# Tuning a minibinder, trial by trial

The target is an LRAT domain-containing protein from Passeriformes.

Target sequence: MHIPDMKDDKGDPKPGDLIEIKRGHDAHWALYVGDGYVIHVTPVDEGVASLAAESETSLIMKVKMEHLREVAGDDSWAVNNKYDQNCTPLPLNEIIWRAERCIGKDIVYDVFDFKSDDFVRKLRYGGQVSGTG

Starting binder: MLLIPVFADDEEYILYIDEKGKLVSIEALNPHKYYSDEEEVKKAYEELLERIKKLSKSKREKVIKRLEKIIERAEKEGYKMDQLKKDVEKLR

Structure prediction before any mutation:
Amino acid sequence: MHIPDMKDDKGDPKPGDLIEIKRGHDAHWALYVGDGYVIHVTPVDEGVASLAAESETSLIMKVKMEHLREVAGDDSWAVNNKYDQNCTPLPLNEIIWRAERCIGKDIVYDVFDFKSDDFVRKLRYGGQVSGTG
Amino acid sequence: MLLIPVFADDEEYILYIDEKGKLVSIEALNPHKYYSDEEEVKKAYEELLERIKKLSKSKREKVIKRLEKIIERAEKEGYKMDQLKKDVEKLR
């Protein structure tokens, strides 16, 4: 059975929800942790350096907790727990605990393996989606 | 602190390495399990290295090459990777 329906309660996120923020052709993803705050990753060396580093094969991302309003700015956003169709979320306290343990830490990714929802997807579902993605 | 995803075939792990290069904790993602006790971390890490060592030569070389790229990038950011570098060389 395949049910592609997703929760789309703009302005009504609950802790543990994945937030999709629309940024032109790409999306930015964050995990809602309550009281207007999200946890997400951003590159440590954003901006023009990424164009000059076309030979770079690795990316370091910083885990941050920021207010959703600040992260989204003028971009639209929505709750999008799209993997719920195929995966069961981890217990809420585990999702939040793991997210909080990551705040302020760096994660290194291979540029060719990186997907924009990797961090938050693994927070919500663990390893359930890595093999069938 | 630096988190390093590592794939041993289809199994994903995350290494938590502090600024001095010490492995502080390790997380297995399928099934999900988090190790933070020093003896448990050491045992889980040794098991991960053994899994990588048992991979076919081509798969093991892929893992090694990916880790070498990650280590190089982390050193440019100021992280100390000496111990992980030594462990990766032993996989070759």

All structures and binding outcomes here are computed predictions, not measurements.

## Trial 1

What does Leu3Phe/Leu29Ile/Arg73Val/Glu77Arg do to the starting binder, our first incumbent?

Result: Predicted binding is far weaker, and the binder cannot be placed reliably. Previously, Leu3 and Leu29 made backbone hydrogen bonds to the target, while Arg73 and Glu77 lay against target Ile60. No single mutation can be blamed.

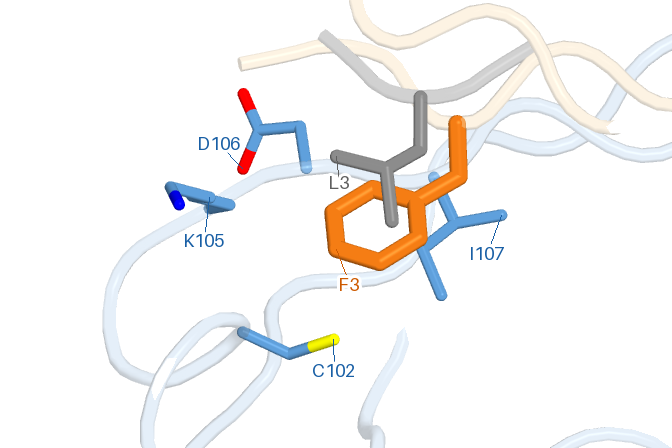
Leu3Phe overlaid on the earlier pose near target Lys105 and Ile107, with the old side chain gray, the new orange and target residues blue. Throughout, dashed lines are the polar contacts of just the one model drawn; some don't hold up in repeat predictions, and the text doesn't count them.

## Trial 2

How does Arg73Glu, a charge reversal in the binder's second helix, fare?

Result: It scores far below the incumbent, with no dependable pose. Arg73 formed a salt bridge with target Asp45 and rested against Ser58 and Ile60. Glutamate probably turns that attraction into repulsion.

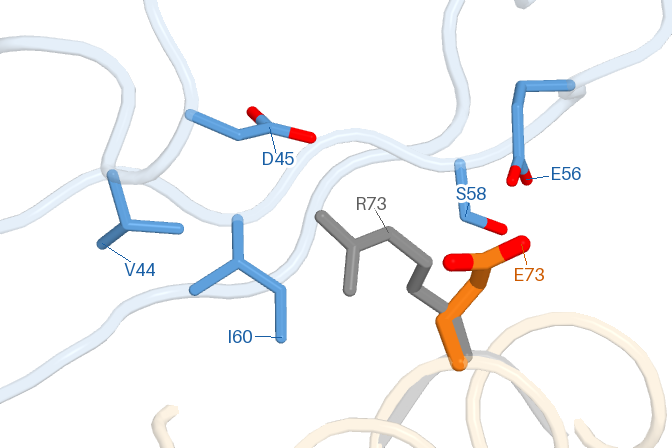
Arg73Glu overlaid on the earlier pose near target Asp45, Ser58 and Ile60.

## Trial 3

What about Glu77Tyr, one helical turn along?

Result: The calculation favors it, and it becomes the incumbent. Glu77 held a negative charge near target Asp45. Tyrosine keeps the contact with target Ile60 and adds Val44, so the gain plausibly combines relief from repulsion with better hydrophobic packing.

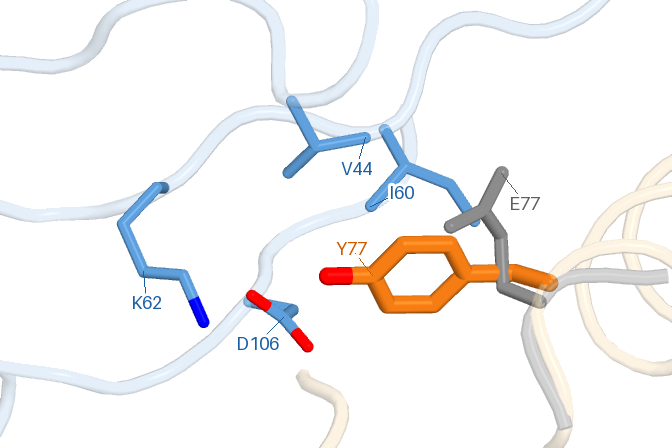
Glu77Tyr beside target Val44 and Ile60.

## Trial 4

How does Leu2Gln/Tyr34Ile/Arg66Tyr/Arg73Val compare with the new incumbent?

Result: It is strongly disfavored by the calculation, and its placement is uncertain. Leu2 had touched target Asp106 and Val108, Tyr34 hydrogen-bonded to target Arg101, Arg66 paired with target Asp113, and Arg73 met target Ser58 and Ile60. The individual costs cannot be separated here.

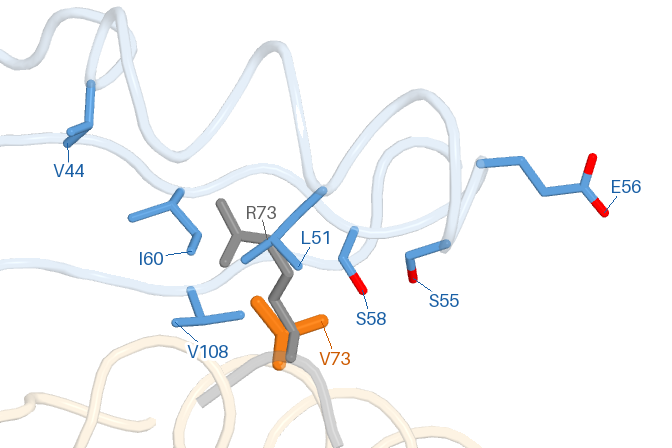
Arg73Val near target Glu56, Ser58 and Ile60.

## Trial 5

What follows from Glu12Pro in the binder's second strand?

Result: Predicted binding is much weaker. Glu12 made a salt bridge with target Lys122, whereas the variant adopts a different pose, with Pro12 against target Asp45. Proline lacks both the charge and a backbone amide hydrogen, so it may also unsettle the strand.

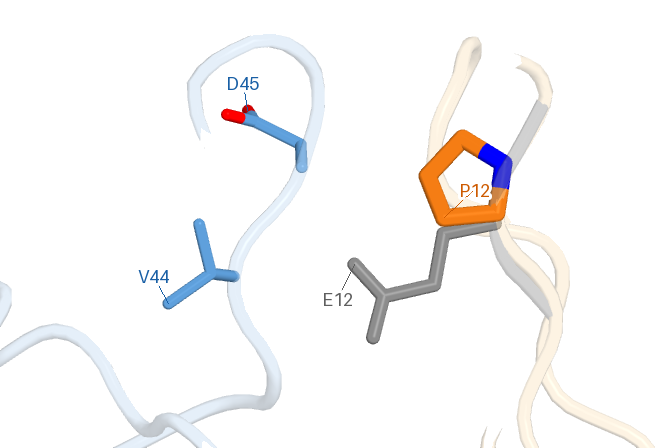
Glu12Pro near target Val44 and Asp45, with the old binder overlaid on the new pose.

## Trial 6

Does Ala74Ile, in the second helix, help or hurt?

Result: It scores below the incumbent. Like alanine, isoleucine only grazes target Ile60. Binder Leu2 loses target Val108, and the hydrogen bond to target Asp106 passes from binder Tyr79 to Tyr77, suggesting that the added bulk shifts its neighbors.

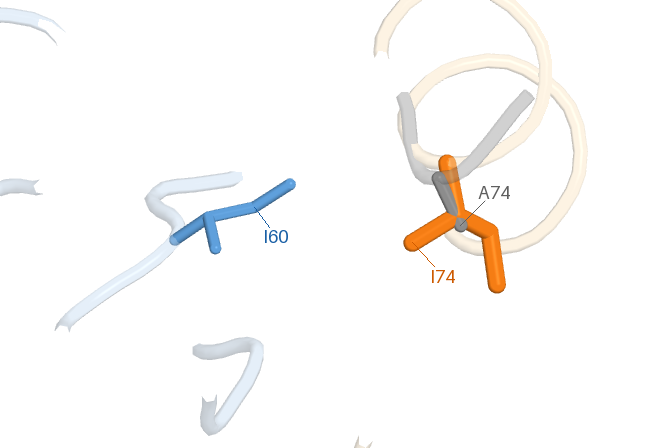
Ala74Ile beside target Ile60.

## Trial 7

What happens with Tyr34Gln in the fourth strand?

Result: Predicted binding is about the same, so the incumbent stays. The hydrogen bond and packing with target Arg101 disappear, as does binder His32's packing against target Glu94. Binder Arg66 gains a salt bridge to target Asp110, which may compensate.

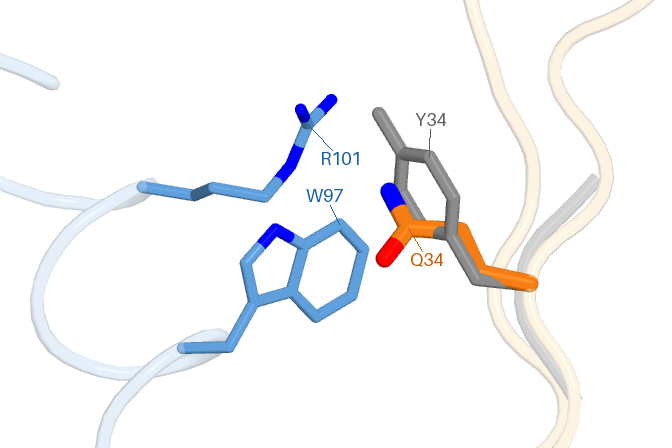
Tyr34Gln near target Trp97 and Arg101.

## Trial 8

How does the first strand respond to Leu2Glu?

Result: The variant scores far below the incumbent and has no reliable pose. Leu2 lay against target Asp106 and Val108. Glutamate would likely repel the former and cover the latter poorly.

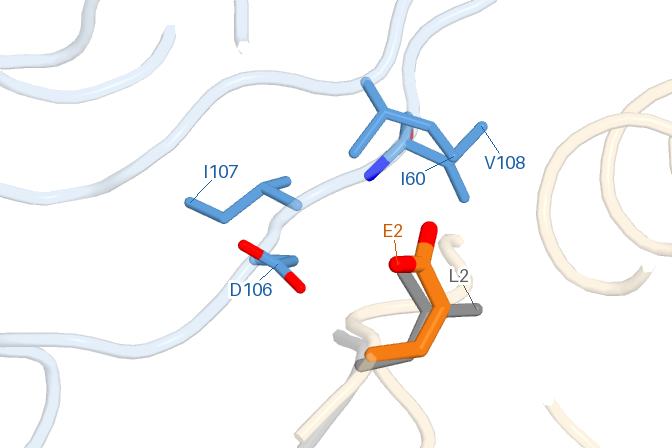
Leu2Glu overlaid on the earlier pose near target Asp106 and Val108.

## Trial 9

And Ile4His, on the same face of that strand?

Result: The calculation strongly disfavors it, leaving the binding arrangement unresolved. Ile4 made a hydrophobic contact with target Val108, which a flat, polar imidazole probably cannot reproduce.

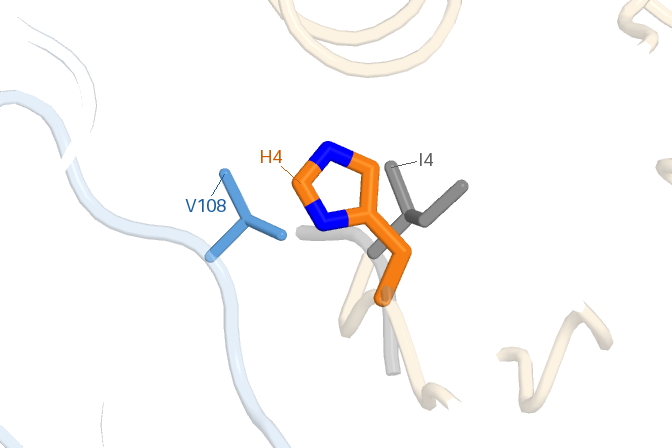
Ile4His beside target Val108.

## Trial 10

What does Leu3Ser do between those positions?

Result: Predicted binding is far weaker, with no trustworthy placement. Leu3 nestled against target Lys105 and Ile107 while its backbone paired with Asp106 and Val108. Serine has the same backbone groups, which suggests that the pairing needs support from a nonpolar side chain.

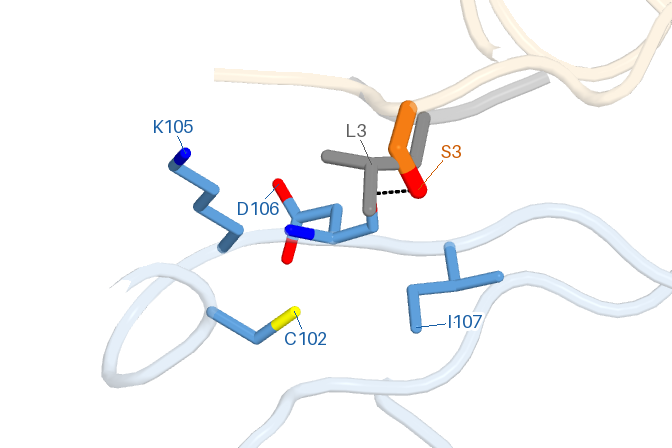
Leu3Ser near target Lys105, Asp106 and Ile107.

## Trial 11

Back in the second helix, how does Ala74Leu fare?

Result: It scores far below the incumbent. Leucine reaches target Ile60 and contacts appear elsewhere, although binder Leu2 again loses target Val108. The contacts do not explain so large a drop, but both substitutions for Ala74 suggest limited room.

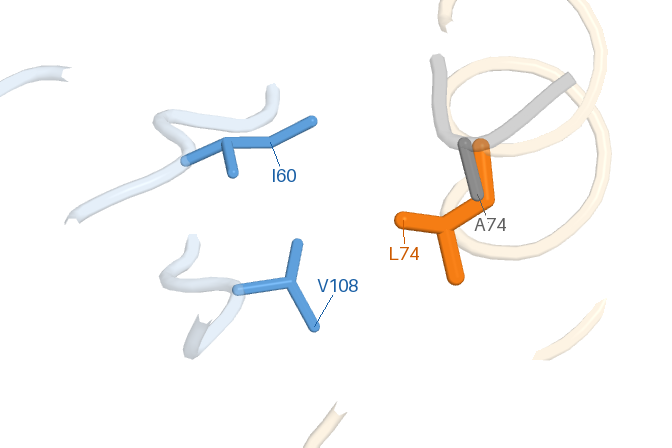
Ala74Leu near target Ile60 and Val108.

## Trial 12

What comes of Lys69Arg, which keeps the charge at this helical position?

Result: Predicted binding is stronger, and the mutation is carried forward. Lysine only brushed target Thr57 and Ser58. Arginine rests against Thr57, makes a backbone hydrogen bond with Ser58 and forms a salt bridge with target Asp110. Its longer reach and broad guanidinium group may let it link these sites. Binder Arg73 also gains a salt bridge to target Glu56.

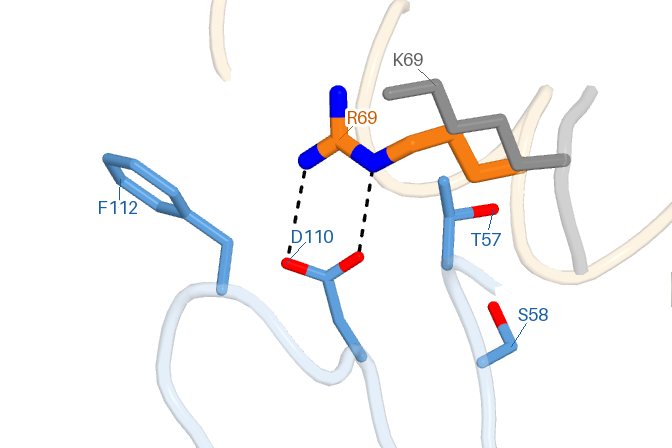
Lys69Arg among target Thr57, Ser58, Asp110 and Phe112.

## Trial 13

What is the effect of His32Tyr/Lys76Met/Tyr77His/Tyr79Gln?

Result: The set is heavily disfavored by the calculation. Loop residue 32 switches its hydrogen bond from target Arg98 to Arg101. Around the second helix's end, Met76 loses a salt bridge to target Glu56, His77 loses target Val44, and Gln79 loses the hydrogen bond to target Asp106. These losses may add up.

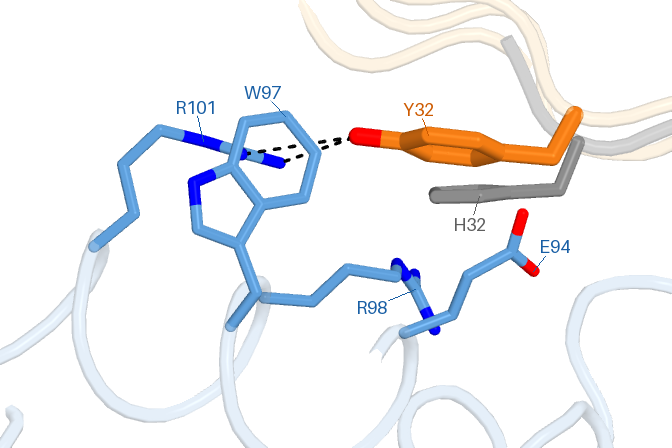
His32Tyr near target Arg98 and Arg101.

## Trial 14

What is the effect of Pro5Ile/Ile14Trp/Asn30Gly/His32Pro, spread over two strands and a loop?

Result: The set scores above the incumbent and replaces it. Ile14 had no consistent partner, but Trp14 reaches Phe119, Lys122 and Leu123 on a target helix. Ile5 touches target Tyr109, Gly30 has little contact left with target Gly127, and Pro32 meets target Leu90 and Arg98 without histidine's hydrogen bond.

Elsewhere, binder Tyr16 gains target Lys105, while binder Leu2 and Leu3 lose contacts, including a backbone bond to target Val108. Burying tryptophan's large ring could explain the gain, but no variant isolates it.

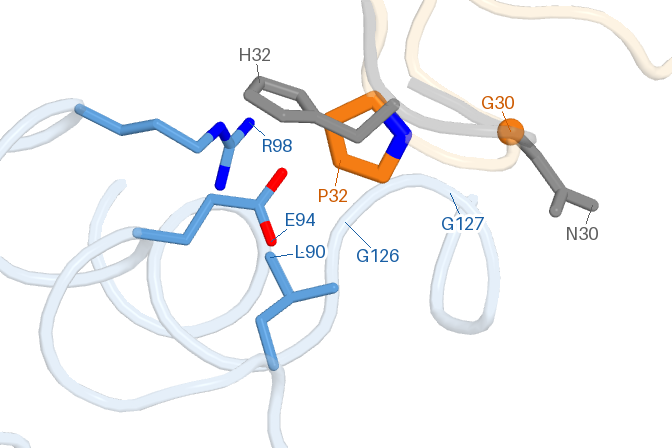
His32Pro and Asn30Gly near target Leu90, Arg98 and Gly127.

## Trial 15

How does the loop mutation Leu29Ile do on its own?

Result: Predicted binding is weaker. Isoleucine keeps target Gly126 and the backbone bond to Gly127 but loses Lys122, perhaps because it branches closer to the backbone. Binder Arg69 also loses contact with target Thr57, Ser58 and Phe112.

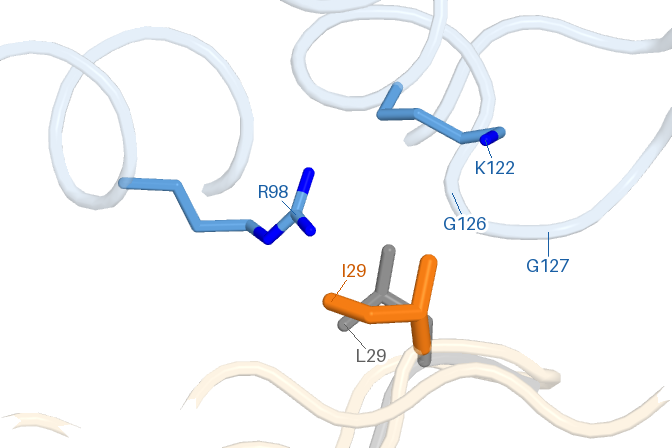
Leu29Ile near target Lys122, Gly126 and Gly127.

## Trial 16

Where does Ile5Phe/Glu27Asp/Leu29Tyr/Tyr79Lys land?

Result: It scores below the incumbent. Phe5 adds target Ile107 and Lys122, and Tyr29 trades target Lys122 for Arg98. The shorter Asp27 keeps its salt bridge to target Arg101 but not Arg98, and Lys79 loses the hydrogen bond to target Asp106. With contacts also gained and lost elsewhere, the cause is unclear.

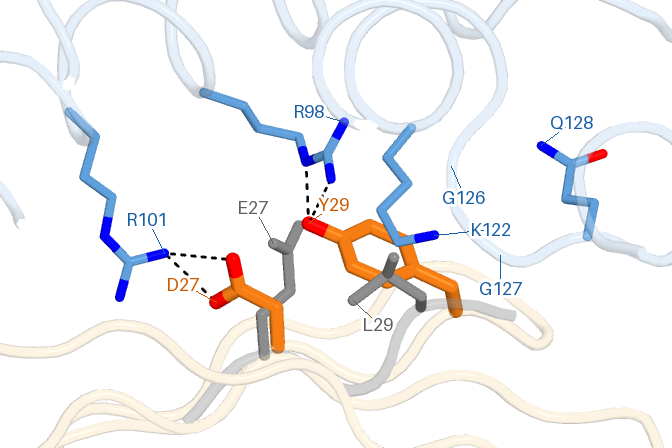
Leu29Tyr and Glu27Asp near target Arg98, Arg101 and Lys122.

## Trial 17

What does Leu2Tyr/Trp14Glu/Arg69Tyr/Tyr77Trp bring?

Result: Predicted binding is far weaker, and no clear pose emerges. Glu14 puts a charge where tryptophan met target Phe119 and Leu123, and Tyr69 cannot form a salt bridge with target Asp110. Larger residues at binder positions 2 and 77 might also crowd target Asp106. Any of these could contribute.

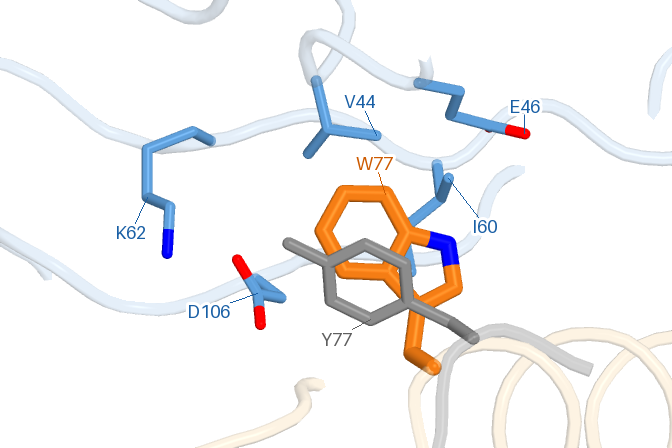
Tyr77Trp overlaid on the earlier pose near target Val44, Ile60 and Asp106.

## What the predictions favor

The best design carries Pro5Ile/Ile14Trp/Asn30Gly/His32Pro/Lys69Arg/Glu77Tyr. It scores far above the start, with a confidently predicted interface.

Final binder: MLLIIVFADDEEYWLYIDEKGKLVSIEALGPPKYYSDEEEVKKAYEELLERIKKLSKSKREKVIKRLERIIERAEKYGYKMDQLKKDVEKLR

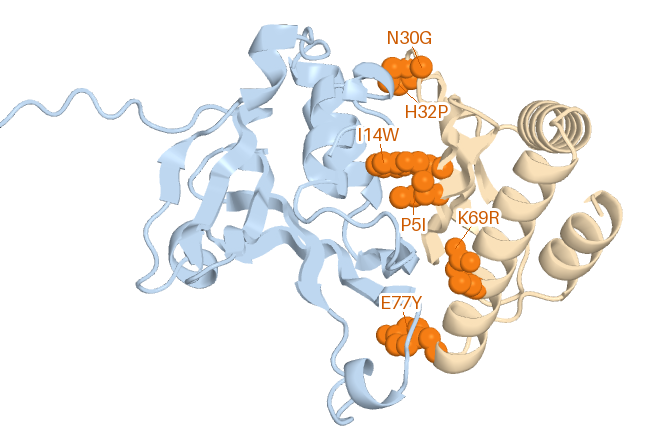
The final complex, with the target pale blue, the binder pale orange and the mutated side chains as orange spheres.

The predictions favor a first binder strand that pairs with the target strand around Asp106, with hydrophobic side chains at binder positions 2, 3 and 4. Along the second helix, they favor arginines at 69 and 73 facing target acids, and a neutral aromatic, Tyr77, against target Val44 and Ile60. Binder Arg66 and Tyr79 add polar contacts, though neither is tested alone.

Against the target's helices, the favored design offers Glu12 to target Lys122, Glu27 to target Arg98 and Arg101, and nonpolar Trp14 and Leu29 around target Lys122. The evidence for Trp14 and Glu27 comes only from combined mutations. Binder position 34 tolerates glutamine.

The calculations argue against the polar replacements tried at binder positions 2 to 4, acids at 73 or 77, proline at 12, isoleucine at 29 and added bulk at 74.